Mutating an antibody Fv against a KTSC domain

The target is a KTSC domain-containing protein from Alteribacter: MEMEFVQINDQQVKSLAYDDMNQQLHVRYQNGEYLVYYGVKKADYVALQGTADTAGFIDSKIALDYRSERMN

The starting Fv, numbered sequentially along each chain, is: VH: EVQLLESGGGLVQPGGSLRLSCAASGFTLRTYHTSWVRQAPGKGLEWVSAIQRRSSSTYYADSVKGRFTISRDNSKNTLYLQMNSLRAEDTAVYYCVKHGNYTIGSDPDDIYSWGRGTTVTVSS VL: QSVLTQPPSVSEAPGQRVTIACSGSSSNIGTASVSWYQQLPGKAPTLLIYYSNKRASGVSDRFSGSKSGTSASLAISGLQSEDEADYYCAAYDSSVGDDVFGGGTKVTVL

Computed backbone of the complex, before any changes:
Amino acid sequence: MEMEFVQINDQQVKSLAYDDMNQQLHVRYQNGEYLVYYGVKKADYVALQGTADTAGFIDSKIALDYRSERMN
Amino acid sequence: EVQLLESGGGLVQPGGSLRLSCAASGFTLRTYHTSWVRQAPGKGLEWVSAIQRRSSSTYYADSVKGRFTISRDNSKNTLYLQMNSLRAEDTAVYYCVKHGNYTIGSDPDDIYSWGRGTTVTVSS
Amino acid sequence: QSVLTQPPSVSEAPGQRVTIACSGSSSNIGTASVSWYQQLPGKAPTLLIYYSNKRASGVSDRFSGSKSGTSASLAISGLQSEDEADYYCAAYDSSVGDDVFGGGTKVTVL
């Protein structure tokens, strides 16, 4: 099943997708990098959707709590 | 320089207990996803347990669930595996593994590190 | 049984190319990147490939990795006697919450 990326109005983050079945947060950056964060709780994704500073929330919360990999 | 040094292996009878330690240096253990992986003699690699970065979520293979407990002591920068109710099939070399911590724009070359392993033998 | 499926062995003459298949599922290779490890006889495993196709530091460009769908492949070109080892694929699995491994493939240089 294809995930739908939501476009983000942010200087660093281009788009996000959350795979609820696998609890994976997909982040595509304006610089072309594509990262996946593993085991991300739904509550943290909901909080991320509500923030005014998407890149800041990722850097200060998601990136510190969860394992990630670069897909590209 | 990243280093992982496992200790605490030895010979133990079935039903016994051991605690494995993995002393980490060159990085802060709490900020990395870390795991125990084992290899029985002549066999392949088998994942055993993991503890997630700051979220501290823990995960166990079905074969060890309820018998093994992963933990870490951040003040000593040390990962532990408490092994109870040991069985002959738990005989293996146990490796401590540091997974990657990717930062945007960084060189990903220092993502995985493995220790030398410590040997656990469960035998009468 | 291992979660990821690899052939038990492959062999070729020196200078030739071998490929090692690694078959998984949508809960692992289908949504996560693949790592490859080399284990020389009597030694601990060492990382060869991460992020499916990136070589670890100091790894020869004779090693390459790829993935497509729920499968991955490691290729070794210009096969040399020092390449005789066991090779394991690994990938994060969302059901497990950590990496799962293939059963290993022994490479023999004829």

Nothing here was measured, and all structures and effects on binding are computed predictions.

The first design, heavy-chain R53E, scores level with the starting Fv, which remains the reference. In CDR-H2, Arg53 hydrogen-bonds to the backbone of target Ala63 and Tyr66 and lies against Leu64, Asp65 and Tyr66. Glutamate only grazes Leu64 and Tyr66, so the arginine's contacts appear dispensable.

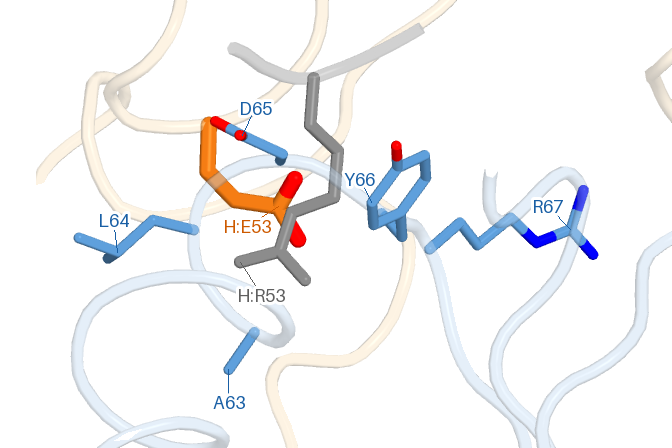
Heavy-chain R53E beside target Ala63 to Arg67, with the old side chain in gray, the new in orange and target residues in blue. Throughout, dashed lines are the polar contacts of just the one model drawn; the description keeps to bonds found in a majority of the models.

Heavy-chain R53E+S55T with light-chain S94F+D98G is computed to be strongly unfavorable, and no reliable complex emerges. Heavy-chain Ser55 ordinarily bonds to the backbone of target Asp65, light-chain Ser94 bonds to target Asn22, and light-chain Asp98 forms a salt bridge with target Arg67. R53E was neutral alone, which points to the other mutations without separating them.

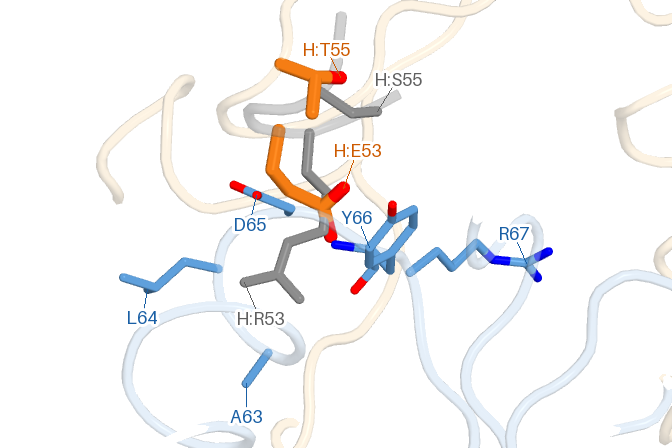
Heavy-chain R53E+S55T near target Ala63 to Arg67.

Heavy-chain Y102T with light-chain Y51H scores below the reference. Tyr102, in CDR-H3, hydrogen-bonds to target Glu33 and Arg70 and rests on Leu35, while Tyr51, in CDR-L2, covers target Glu69 and Arg70. Shrinking both neighbors of Arg70 may cost too much packing, but the predicted binding mode is too uncertain to tell.

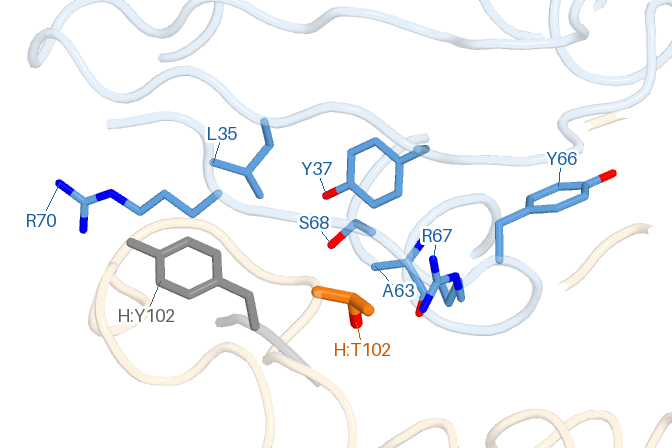
Heavy-chain Y102T with target residues including Leu35, Ser68 and Arg70.

Heavy-chain I104P makes no appreciable difference. The CDR-H3 isoleucine touches target Tyr29 and Glu33, and proline touches Tyr29 and Leu35. One nonpolar side chain seems able to stand in for another on these strands.

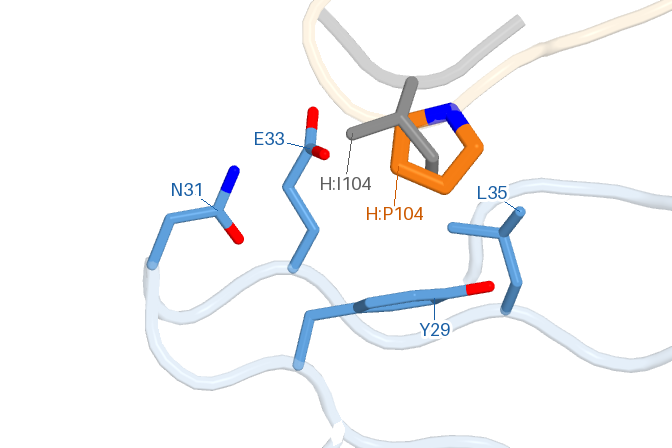
Heavy-chain I104P among target Tyr29, Asn31, Glu33 and Leu35.

Heavy-chain G105A+P108V is also computed to be neutral. The backbone hydrogen bond from Gly105 to target Glu33 disappears, and position 108 makes no lasting contact with either side chain. Elsewhere in CDR-H3, Tyr102 loses its bond to target Arg70 while Asn101 gains one to target Ser68, perhaps in compensation.

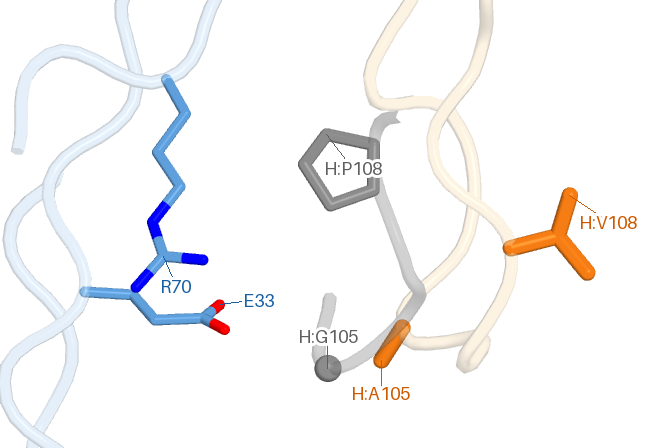
Heavy-chain G105A+P108V with target Glu33 and Arg70.

Heavy-chain S106R with light-chain S26A+S94A+D99K scores far below the reference, and the Fv finds no convincing placement. Ser106 and Ser26 contribute little direct contact, whereas Ser94 bonds to target Asn22 and Asp99 pairs with target Arg67. Turning that CDR-L3 acid into a lysine swaps attraction for repulsion, making D99K the likeliest culprit, though it is not isolated here.

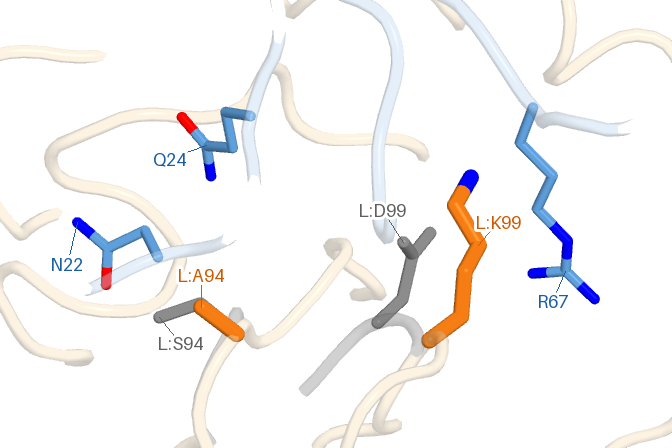
Light-chain S94A+D99K with target Asn22, Gln24 and Arg67.

Heavy-chain Y102S with light-chain T31I comes out about even with the reference. Serine gives up the tyrosine's hydrogen bonds but bonds through its backbone to target Ser68 and sits against Glu69 and Arg70. In CDR-L1, isoleucine settles onto target Asn22 and Gln24, which threonine only brushed, while neighboring light-chain contacts with target Tyr38 and Met71 lapse. The ring at 102 is therefore not essential in every setting.

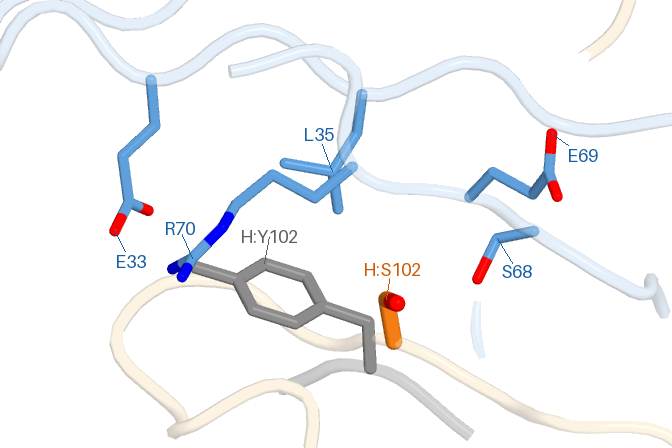
Heavy-chain Y102S with target Glu33, Leu35 and Ser68 to Arg70.

Heavy-chain H33K is computed to be highly unfavorable, leaving no dependable model of the complex. His33, in CDR-H1, lies against target Arg67. Lysine removes a flat ring and brings a positive charge toward the arginine's guanidinium, and either could account for the result.

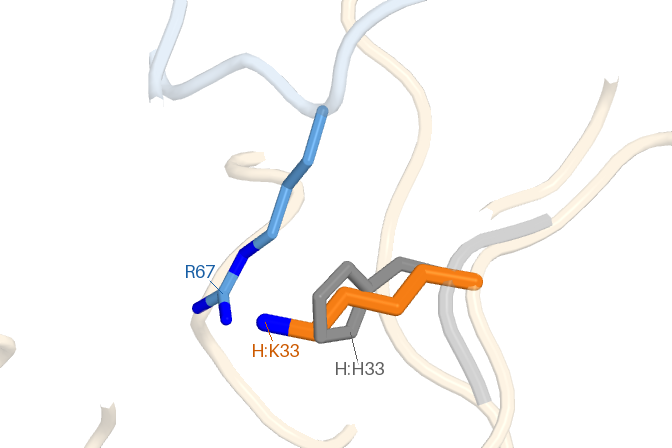
Heavy-chain H33K beside target Arg67, with the variant laid onto the earlier design's pose.

Heavy-chain Y102Q scores below the reference and docks without certainty. Glutamine can hydrogen-bond but lacks the ring that spans target Glu33, Leu35 and Arg70. That loss is an incomplete explanation, since serine was tolerated here alongside light-chain T31I, and the contacts do not resolve the difference.

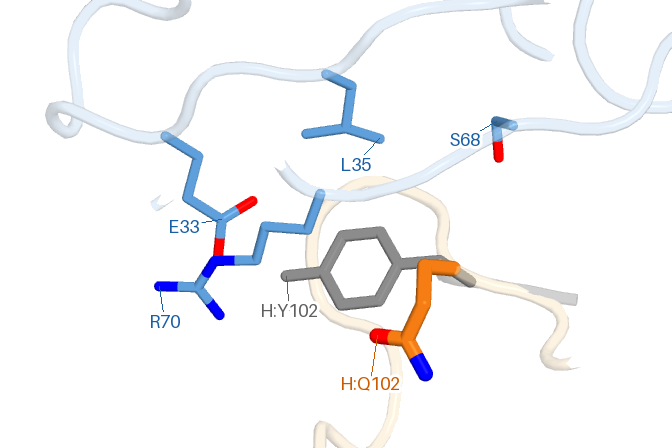
Heavy-chain Y102Q with target Glu33, Leu35, Ser68 and Arg70.

Light-chain S33H scores far above the reference and takes its place. The CDR-L1 serine bonded to target Glu69 through both backbone and side chain, and touched Met71. Histidine keeps the backbone bond, lies against Glu69 and Met71, and reaches the backbone of Arg70. Light-chain Tyr51 now bonds to that backbone too, and heavy-chain Pro108 meets Arg70, although heavy-chain Tyr112 lets go of Glu69. The larger polar ring probably secures the end of this target strand.

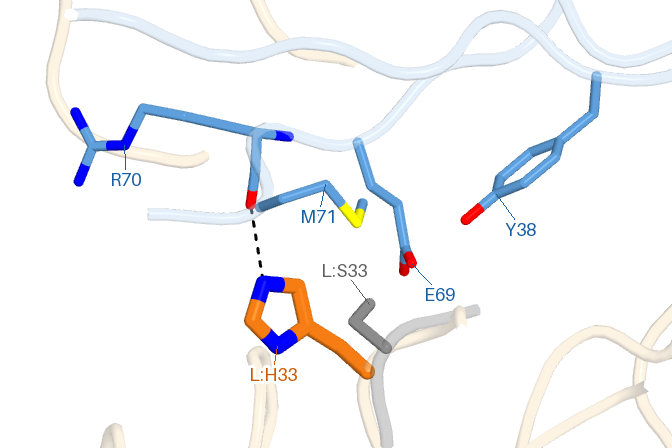
Light-chain S33H with target Tyr38, Glu69, Arg70 and Met71.

Light-chain D99S, made on this new reference, is computed to be strongly unfavorable. Serine cannot replace the salt bridge to target Arg67, and no trustworthy complex forms even with light-chain Asp98 still present. Merely removing the charge appears to be enough to do harm, consistent with the earlier D99K result.

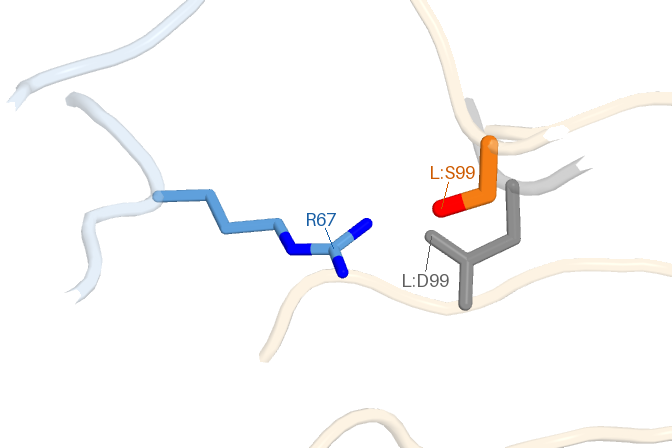
Light-chain D99S beside target Arg67, with the variant laid onto the earlier design's pose.

Heavy-chain I104E with light-chain S94L scores far below the reference, with no settled binding mode. Ile104 now rests on target Tyr29 and Leu35, so glutamate would bring a charge to a nonpolar patch close to target Glu33. Leucine at 94 cannot make the serine's side-chain hydrogen bond to target Asn22. Either mutation could be responsible.

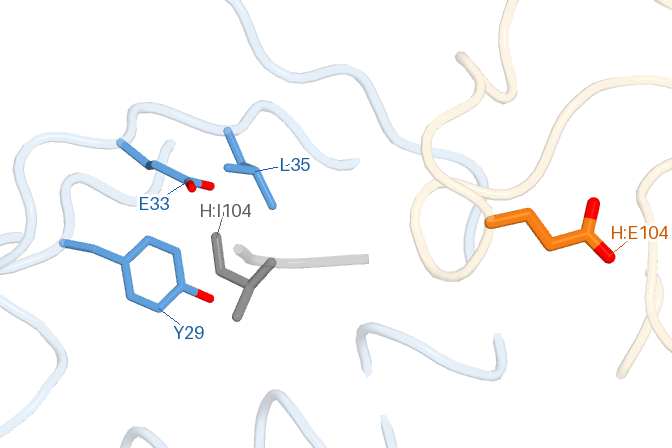
Heavy-chain I104E with target Tyr29, Glu33 and Leu35, with the variant laid onto the earlier design's pose.

Heavy-chain S55Y+Y102F+Y112W with light-chain Y92D is computed to be very unfavorable, and the complex cannot be placed reliably. Heavy-chain Ser55 fits closely against target Asp65 and Tyr66, where tyrosine may be too bulky. The other heavy-chain mutations remove hydroxyls from residues that bond to target Glu33, Arg70 and Arg67, and Y92D strips a ring from target Tyr38. The blame cannot be divided among them.

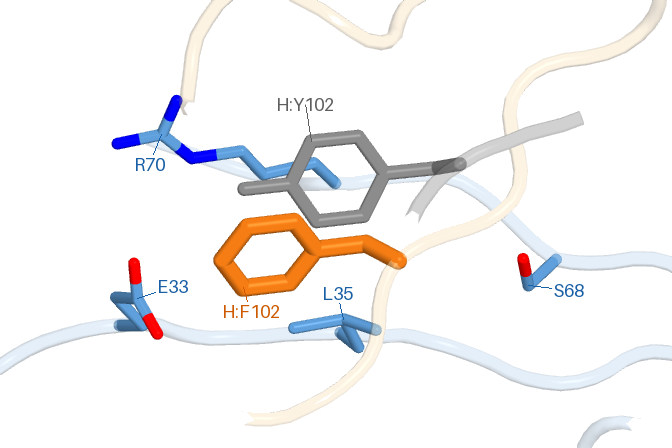
Heavy-chain Y102F with target Glu33, Leu35, Ser68 and Arg70.

Heavy-chain H99Y+Y102I+G105T with light-chain D99V likewise scores far below the reference, without a credible docking. The heavy-chain mutations alter a ring against target Arg67 and the CDR-H3 residues that bond to target Glu33. Since losing the light-chain Asp99 salt bridge was very costly alone, D99V may suffice to explain this, and little can be said of the others.

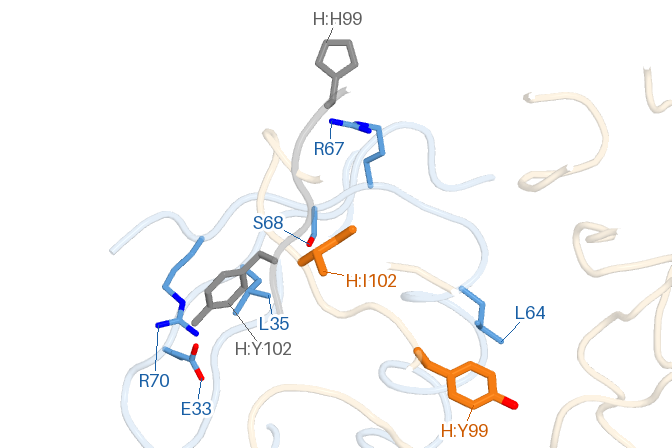
Heavy-chain H99Y+Y102I with target residues including Glu33, Leu35, Arg67 and Arg70.

Heavy-chain R53M+H99Y is computed to be favorable and becomes the reference. Methionine drops the arginine's hydrogen bonds but stays against target Leu64 through Arg67, while tyrosine takes over the histidine's contact with Arg67. Heavy-chain Arg54 gains bonds to the backbone of target Ser60 and Leu64, despite approaching the like charge of Lys61, and heavy-chain Tyr112 loses its bond to Arg67. Less positive charge near Arg67 and a larger ring against it could both help, but neither mutation is tested alone.

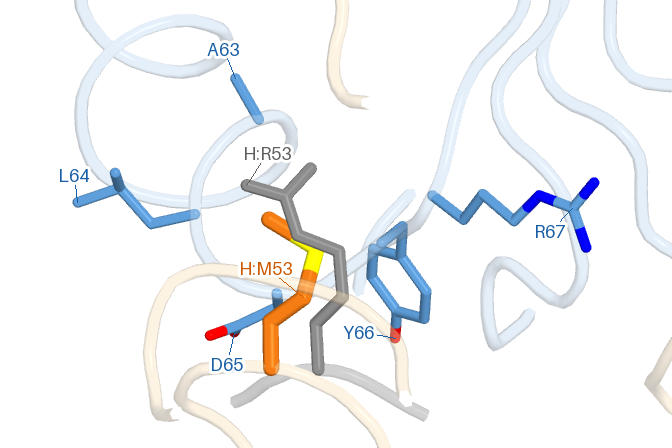
Heavy-chain R53M along target Ala63 to Arg67.

Heavy-chain H33W+N101Q with light-chain Y92I+S95N scores above that reference and is carried forward. Heavy-chain Asn101 had no stable contact, but the longer glutamine bonds to the backbone of target Ala63, Tyr66 and Ser68 and to the Ser68 side chain, while lying against Arg67. Heavy-chain Trp33 keeps a ring on Arg67, and light-chain Ile92 touches Arg67 as well as target Tyr38. Light-chain position 95 stays out of contact. At target Asp65, heavy-chain Gln52 gains hydrogen bonds, while Arg54 loses a salt bridge and Ser55 some packing. Gln101 changes most visibly, though the gain belongs to the set.

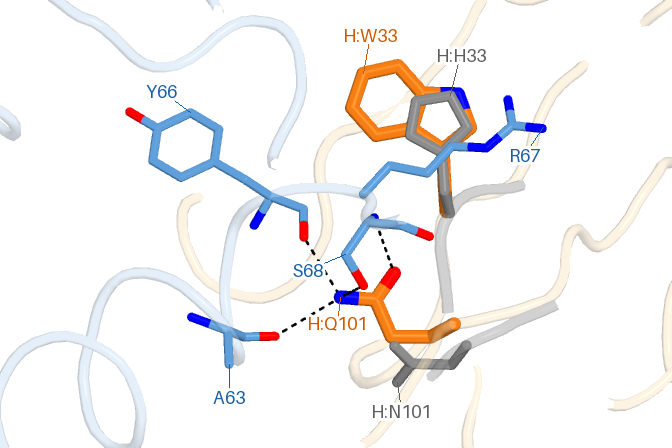
Heavy-chain H33W+N101Q with target Ala63, Tyr66, Arg67 and Ser68.

This design is the best of the run, scoring far above the start with a confidently predicted interface. It combines heavy-chain H33W+R53M+H99Y+N101Q with light-chain S33H+Y92I+S95N: VH: EVQLLESGGGLVQPGGSLRLSCAASGFTLRTYWTSWVRQAPGKGLEWVSAIQMRSSSTYYADSVKGRFTISRDNSKNTLYLQMNSLRAEDTAVYYCVKYGQYTIGSDPDDIYSWGRGTTVTVSS VL: QSVLTQPPSVSEAPGQRVTIACSGSSSNIGTAHVSWYQQLPGKAPTLLIYYSNKRASGVSDRFSGSKSGTSASLAISGLQSEDEADYYCAAIDSNVGDDVFGGGTKVTVL

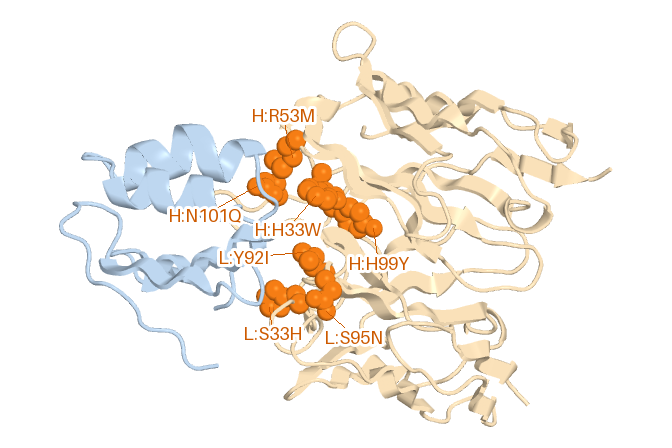
The final complex, with the target in pale blue, the binder in pale orange and side chains that differ from the start as orange spheres.

Above all, the predictions favor surrounding target Arg67 with acids and rings: aspartates at light-chain 98 and 99, and aromatic side chains at heavy-chain 33 and 99. They disfavor removing the light-chain Asp99 charge or putting lysine at heavy-chain 33. Along target Glu69 to Met71, they favor histidine at light-chain 33, the clearest gain from a single mutation, supported by light-chain Tyr51.

Around target Ala63 to Ser68, the best model uses heavy-chain Gln101, Gln52, Arg54 and Ser55 for hydrogen bonds, many to the target backbone, while heavy-chain 53 needs no charge. Tyrosine is the safest predicted choice at heavy-chain 102, against target Glu33, Leu35 and Arg70, with a nonpolar residue at 104 over Tyr29 and Leu35. Light-chain Ser94 is best left beside target Asn22, since every design replacing it scores far lower, though always in company with other mutations.